# A nanobody interface on the molybdopterin synthase sulfur carrier subunit

The target was the molybdopterin synthase sulfur carrier subunit from Laurasiatheria, with the sequence: MVPRCQVEVLYFAKSAEITGIRSETISVPQEIKALQLWNEIETRHPRLADVRNQVIFAVRQEYVELGDQLLLLQSGDEIAIIPPISGG

The starting binder was a nanobody (VHH): QVQLVESGGGLVQAGGSLRLSCAVSGRTFSDGAMGWFRQAPGKEREFVATIIWSEGVKLYADSVKGRFTISRDTAKNMVFLQMNSLKIEDTALYYCAVARNYGGDLFDPKGGYDYWGQGTQVTVSS

Modelled complex:
Amino acid sequence: MVPRCQVEVLYFAKSAEITGIRSETISVPQEIKALQLWNEIETRHPRLADVRNQVIFAVRQEYVELGDQLLLLQSGDEIAIIPPISGG
Amino acid sequence: QVQLVESGGGLVQAGGSLRLSCAVSGRTFSDGAMGWFRQAPGKEREFVATIIWSEGVKLYADSVKGRFTISRDTAKNMVFLQMNSLKIEDTALYYCAVARNYGGDLFDPKGGYDYWGQGTQVTVSS
Repeated sequence: MVPRCQVEVLYFAKSAEITGIRSETISVPQEIKALQLWNEIETRHPRLADVRNQVIFAVRQEYVELGDQLLLLQSGDEIAIIPPISGG
Repeated sequence: QVQLVESGGGLVQAGGSLRLSCAVSGRTFSDGAMGWFRQAPGKEREFVATIIWSEGVKLYADSVKGRFTISRDTAKNMVFLQMNSLKIEDTALYYCAVARNYGGDLFDPKGGYDYWGQGTQVTVSS
């Protein structure tokens, strides 16, 4: 049984519009693949699939490629969902 | 109008450290990214690191992860590159670059960086 932790997910730009919130705390396994973490978030907000291939996904303010990379998370870690900003 | 000024380059022995600085004047790019590229003789300019300005999210080339750290000072409109454990292959002219917004490919020098500095030379000797 993998221990879980409480992480804060931050939504920027289009992802904040999609979710209707700027942040939330979620419970996730402490040891999780990057893609699986995205899937946990997308399950909570299915419309995030619309930006999945465009976002910068970051853990503790560092870019993480969505894939098989194993993440080691701690309670209080921040996950940022940053889709591109269209220029004005 | 917009001006990028790099500093901190020099000659250093392999295994040593240098800290690069880049001051951006003329404008603030709150929706943008600021970063570092490098070009060795006979090679194409390549991505080193960038930081998304408002969020502070850092991106690194695989070749520098764990050795280089990018940071910023939002009040001074400056970006920094701390380079540790330098290798001979890090020898290059290091350019500061600014993307007005981060909608392009931040890993590609041709993919969205609008402003460039003149570069600062880093030379790593054995």

The site combined hydrophobic strand residues of the target (Phe12, Ile56, Ala58 and Ile82) with loops carrying Gln61 to Tyr63 and Pro84 to Ile85. The nanobody's CDR2 paired its backbone with the first of these loops, while CDR3 lay against the second and also reached Tyr63. Numbering is sequential along each chain and follows no antibody scheme.

All structures and binding outcomes were computational estimates, and none was measured. Each design was built from, and compared with, the best one so far, called the parent. Replacements always refer to the binder.

## The CDR2 backbone pairing and the CDR3 patch

Lys58Arg + Leu59Met + Tyr102Trp was predicted to be helpful and became the parent. Arg58 kept the backbone hydrogen bonds to the target's Gln61 and Tyr63 and added packing against Gln61. Met59 stayed on target Tyr63 and also reached Ile56. Trp102 held on to target Ile82 and Pro84, giving up Ile85 but gaining Ile56 and Pro83. The longer or broader side chains probably buried more hydrophobic surface, although their contributions could not be separated.

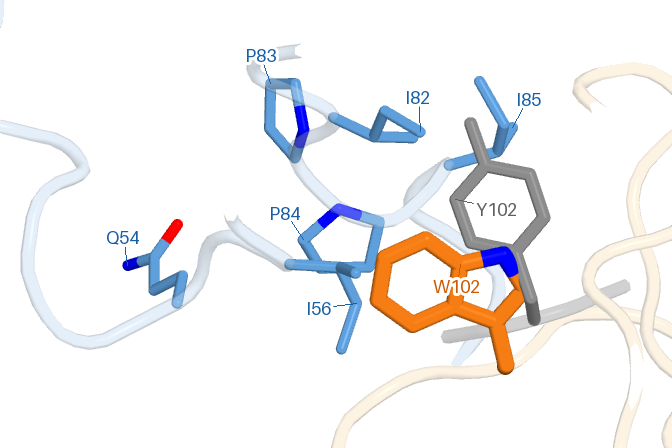
Tyr102Trp beside target Ile56, Ile82, Pro83 and Pro84, with the old side chain in gray, the new one in orange and target residues in blue. Here and below, any dashes link polar atoms that lie close in one sampled model; the text follows the consensus of the predictions, so the two can differ.

Glu55Asp + Gly103Val was predicted to be very harmful, and the complex could not be modelled with confidence. In the parent, Glu55 lay against the target's Phe12 and Ile82, while Gly103 only grazed Pro84. The shorter aspartate may have brought its charge too close to hydrophobic surface, or valine may have restricted the CDR3 loop.

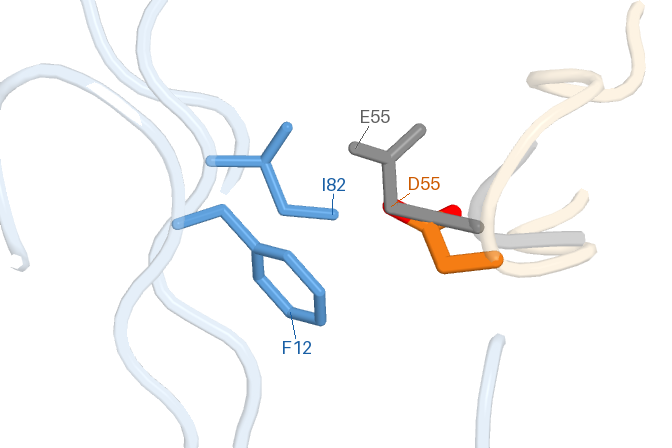
Glu55Asp with target Phe12 and Ile82.

Arg58Leu + Phe107Tyr was also predicted to be strongly harmful, leaving no reliable binding arrangement. Leucine removed a long, positively charged side chain from beside the target's Gln61 and Glu62, and tyrosine added a hydroxyl to the ring that had rested on target Tyr63. Either could have been responsible.

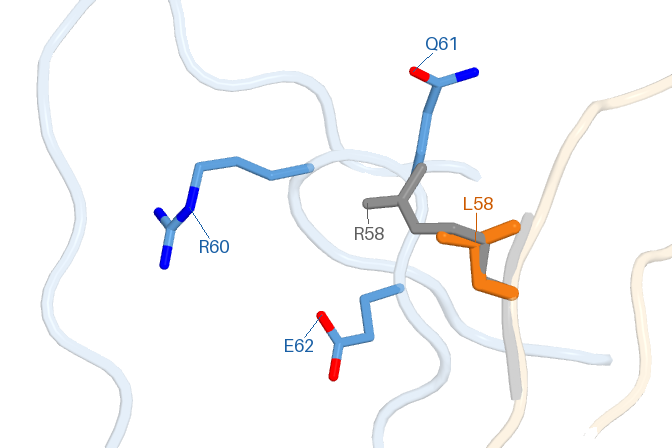
Arg58Leu with target Arg60, Gln61 and Glu62.

For Arg58Thr + Met59Leu + Arg100Glu, the predicted effect was again very harmful. Thr58 preserved the backbone pairing but lost the packing against target Gln61, and Leu59 touched target Tyr63 without reaching Ile56. Position 100 had no stable contact before or after its charge was reversed. Backbone pairing alone was apparently not enough to match the parent.

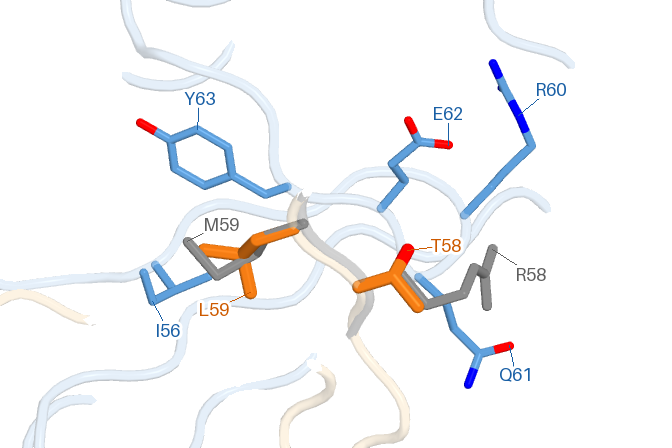
Arg58Thr + Met59Leu with target Ile56 and Arg60 to Tyr63.

Arg58Asn + Asn101Glu + Phe107Leu was predicted to be highly harmful and gave no trustworthy model of the complex. It shortened the side chain beside target Gln61, removed the ring facing Tyr63, and put a charge where Asn101 had brushed target Ile85 and Gly87. The loss could not be traced to any one replacement.

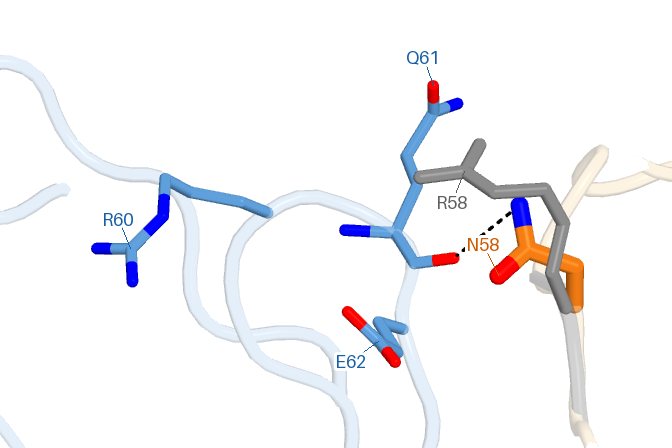
Arg58Asn with target Arg60, Gln61 and Glu62.

## The surfaces around target Tyr63, Ile82 and Ile85

Asp31Thr + Glu55Ser + Phe107Glu was predicted to be severely harmful. Thr31 packed against the target's Ile85 as aspartate had. Ser55 kept target Phe12 and the backbone hydrogen bond to Gln61 but no longer reached Ile82. Glu107 made no lasting contact with target Tyr63, and the binder's Met59 came away from Ile56. Thinner hydrophobic packing at several points was the likely cause.

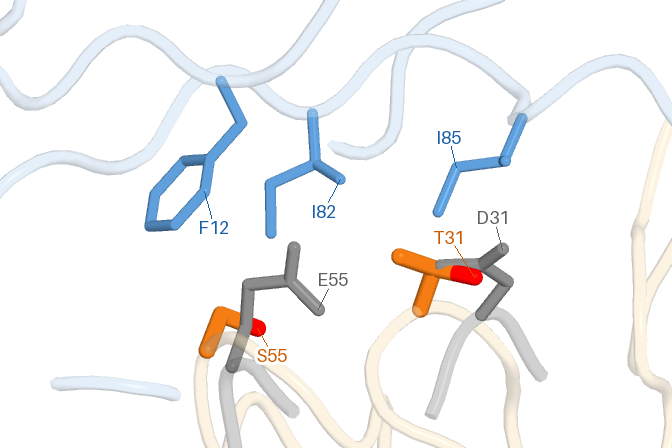
Glu55Ser + Asp31Thr with target Phe12, Ile82 and Ile85.

Asn101Tyr + Phe107Ile was likewise predicted to be very harmful. Tyr101 settled against target Gly87 rather than Ile85, and Ile107 lost the contact with target Tyr63. Hydrophobicity alone therefore seemed insufficient at position 107, where a short, branched side chain lacked the reach and flat face of phenylalanine.

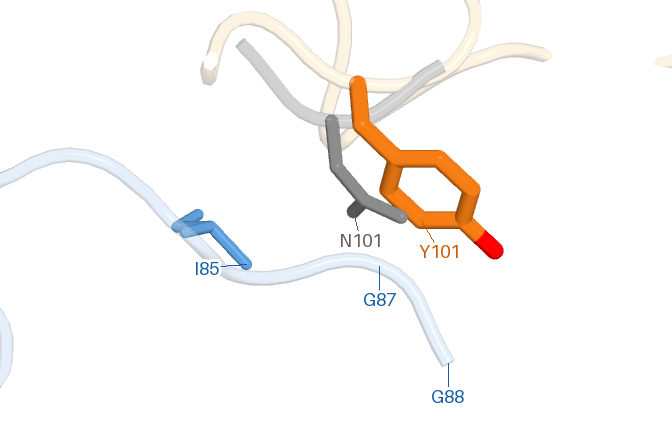
Asn101Tyr with target Ile85, Gly87 and Gly88.

The pair Arg58Thr + Trp102Tyr was predicted to be markedly harmful. Thr58 kept the backbone pairing and formed a further hydrogen bond to the backbone of target Gln61, but no longer packed against that residue. Tyr102 returned to target Ile85 and released Ile56 and Pro83, while the binder's Met59 also left Ile56. The added hydrogen bond apparently did not compensate for the lost packing.

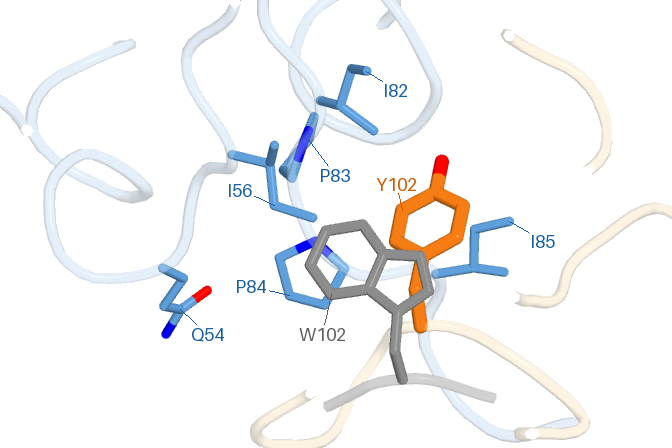
Trp102Tyr with target Ile56 and Ile82 to Ile85.

Glu55Pro + Val57Ile + Gly103Phe was predicted to be harmful, though less so than the preceding designs. Pro55 retained glutamate's contacts, Ile57 added target Tyr63 to those of valine, and Phe103 spread over target Pro84, Ser86 and Gly87. The binder's Arg58 even gained a hydrogen bond to the backbone of target Arg60. The only evident loss was between Met59 and target Ile56, so the contacts explained the outcome poorly.

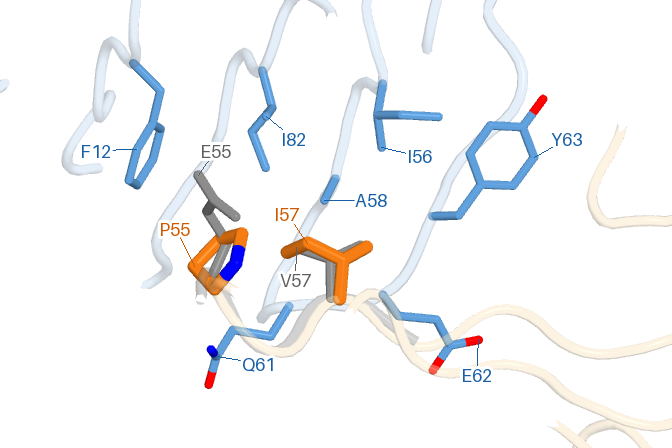
Val57Ile + Glu55Pro with target Phe12, Ile56, Ala58, Gln61 to Tyr63 and Ile82.

## The loop glycines and their neighbours

Gly56Ile + Arg58Ala was predicted to be very harmful, with no dependable placement of the binder. The binder's Gly56 had only skimmed target Gln61, but glycine permits backbone angles that isoleucine disfavors, and it may have shaped the turn before the paired segment. Alanine also removed nearly all of the side chain that had packed against Gln61.

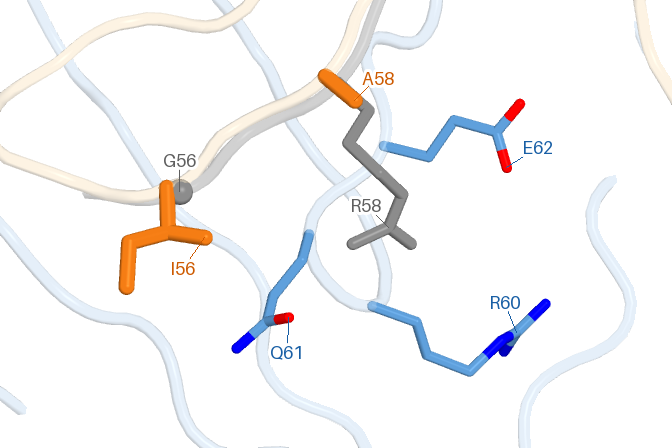
Arg58Ala + Gly56Ile with target Arg60, Gln61 and Glu62.

The combination Trp102Tyr + Gly103Glu + Phe107Lys was predicted to be harmful. Here Tyr102 kept target Ile56, Ile82 and Pro84 but lost Pro83. Glu103 packed against target Ile85 and Ser86 and hydrogen-bonded to the backbone of Gly87. Lys107 still lay on target Tyr63, presumably through its long aliphatic stem, but the binder's Met59 again left Ile56. Gains along the target's C-terminal tail seemed not to offset losses nearer the centre.

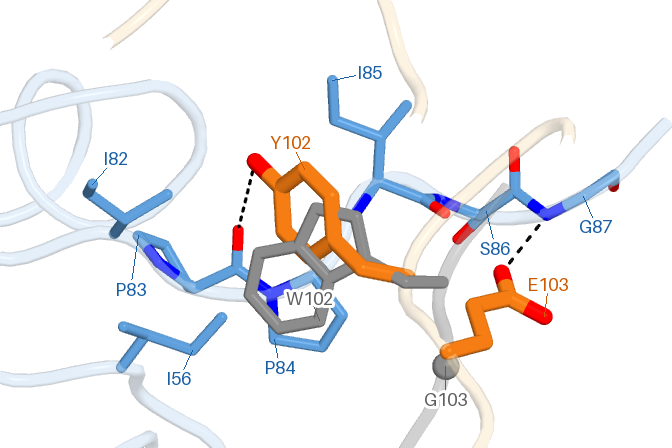
Trp102Tyr + Gly103Glu with target Ile56 and Ile82 to Gly87.

Arg58Glu + Trp102Phe was predicted to be strongly harmful, and no convincing complex emerged. Glutamate would have brought a negative charge near the target's Glu62, while phenylalanine offered a smaller ring to the patch formed by target Ile56 and Ile82 to Pro84. Both were plausible liabilities.

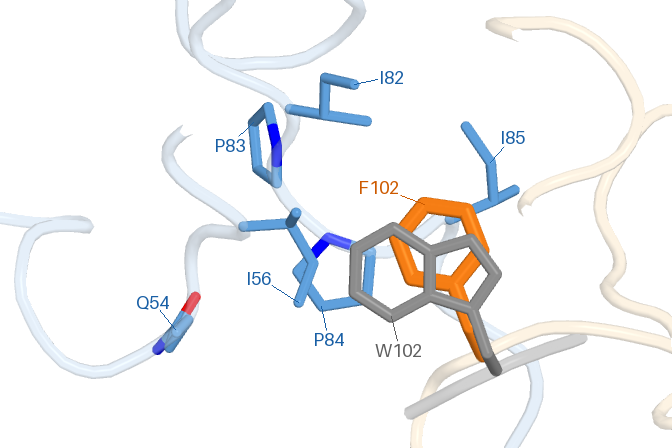
Trp102Phe, laid onto the parent's pose, with target Ile56 and Ile82 to Ile85.

Gly56Asp + Arg58Leu + Phe107Ala was predicted to be highly harmful, and the binder's position was again uncertain. The design gave up the CDR2 glycine, the arginine beside target Gln61 and the ring against Tyr63 all at once, so it revealed little about any one of them.

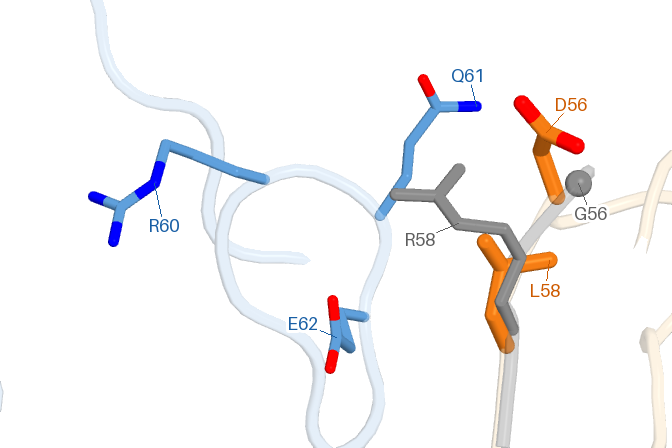
Arg58Leu + Gly56Asp, laid onto the parent's pose, with target Arg60, Gln61 and Glu62.

## The exposed face of the target's strands

Ile52Leu + Asn101Ile was predicted to be helpful and was carried forward as the new parent. The binder's Ile52 had touched target Ile56 in the starting design but made no consistent contact in the parent. Leu52, branched farther from the backbone, packed against both Ile56 and Ile82. Ile101 turned a glancing contact with target Ile85 into firm packing, and the binder's Arg58 gained a hydrogen bond to the backbone of target Arg60. Both replacements plausibly improved the fit between aliphatic surfaces.

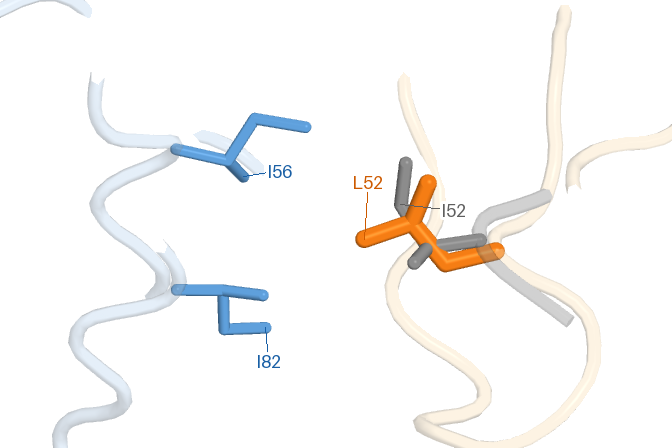
Ile52Leu with target Ile56 and Ile82.

Leu52Asn + Arg58Phe was predicted to be very harmful and yielded no reliable complex. Asparagine would have set a polar amide against the target's Ile56 and Ile82, and phenylalanine could not reproduce arginine's charge or side-chain hydrogen bonding near the target's Arg60 to Glu62 loop.

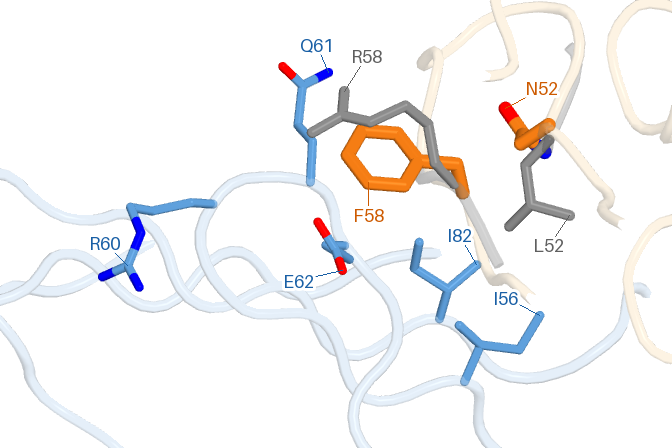
Arg58Phe + Leu52Asn, laid onto the parent's pose, with target Ile56, Arg60 to Glu62 and Ile82.

Val57Glu + Trp102Leu was predicted to be severely harmful, and the binding arrangement could not be established. The binder's Val57 had sat against target Ala58, Gln61 and Ile82, where a carboxylate would probably be costly to bury. Leucine was also likely too small to span the patch that tryptophan covered.

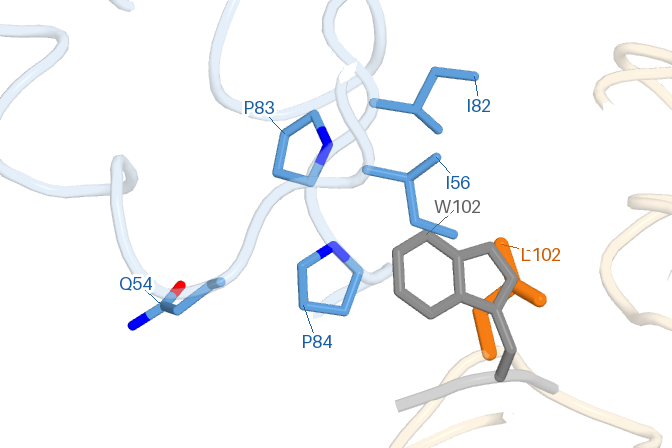
Trp102Leu, laid onto the parent's pose, with target Ile56 and Ile82 to Pro84.

Glu55Tyr + Ile101Met was predicted to be helpful, and both replacements were kept. Tyr55 retained target Phe12 and the backbone hydrogen bond to Gln61. It left Ile82, but packed against target Leu10, Gln61 and Ala80 and hydrogen-bonded to Glu78, a setting well suited to a ring with a polar tip. Met101 stayed on target Ile85. Elsewhere, the binder's Arg58 formed a salt bridge with Glu62, Trp102 gained a backbone hydrogen bond with Ile85, and Val57 shifted from Ile82 toward Glu62. Tyrosine made the more visible change, but it was not tested alone.

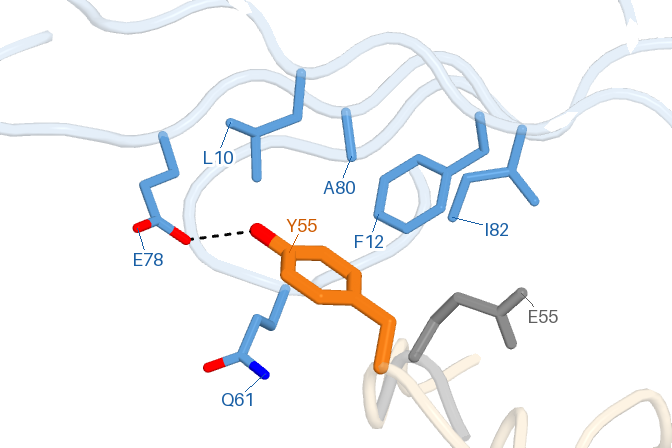
Glu55Tyr with target Leu10, Phe12, Gln61, Glu78, Ala80 and Ile82.

## What the target wants from a binder

That last design, Ile52Leu + Glu55Tyr + Lys58Arg + Leu59Met + Asn101Met + Tyr102Trp relative to the start, was the best overall. It had a confidently modelled interface and was predicted to bind far better than the starting nanobody. Its sequence was: QVQLVESGGGLVQAGGSLRLSCAVSGRTFSDGAMGWFRQAPGKEREFVATILWSYGVRMYADSVKGRFTISRDTAKNMVFLQMNSLKIEDTALYYCAVARMWGGDLFDPKGGYDYWGQGTQVTVSS

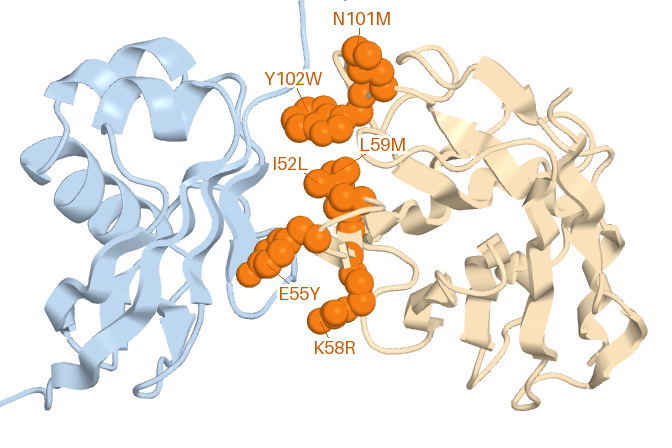
The whole final complex, with the target in pale blue, the binder in pale orange and side chains that differ from the start as orange spheres.

Because replacements were always combined, the preferences at single positions remained inferences. The predictions favored a CDR2 backbone paired with target Gln61 and Tyr63, with arginine at binder position 58 to pack against Gln61 and meet the charge of Glu62. They favored covering the target's Ile56 and Ile82 patch with leucine at 52, methionine at 59 and the broad ring of tryptophan at 102. Around this centre, they favored tyrosine at 55 to reach target Leu10, Phe12 and Glu78, valine at 57 against Ala58, an aliphatic side chain at 101 on Ile85, and phenylalanine at 107 on Tyr63.

The predictions disfavored every design that replaced the binder's Arg58, Trp102 or Phe107, or its glycines at 56 and 103. They also argued against short polar or acidic side chains facing the hydrophobic centre, and against trading packing on target Ile56 for extra contacts at the rim.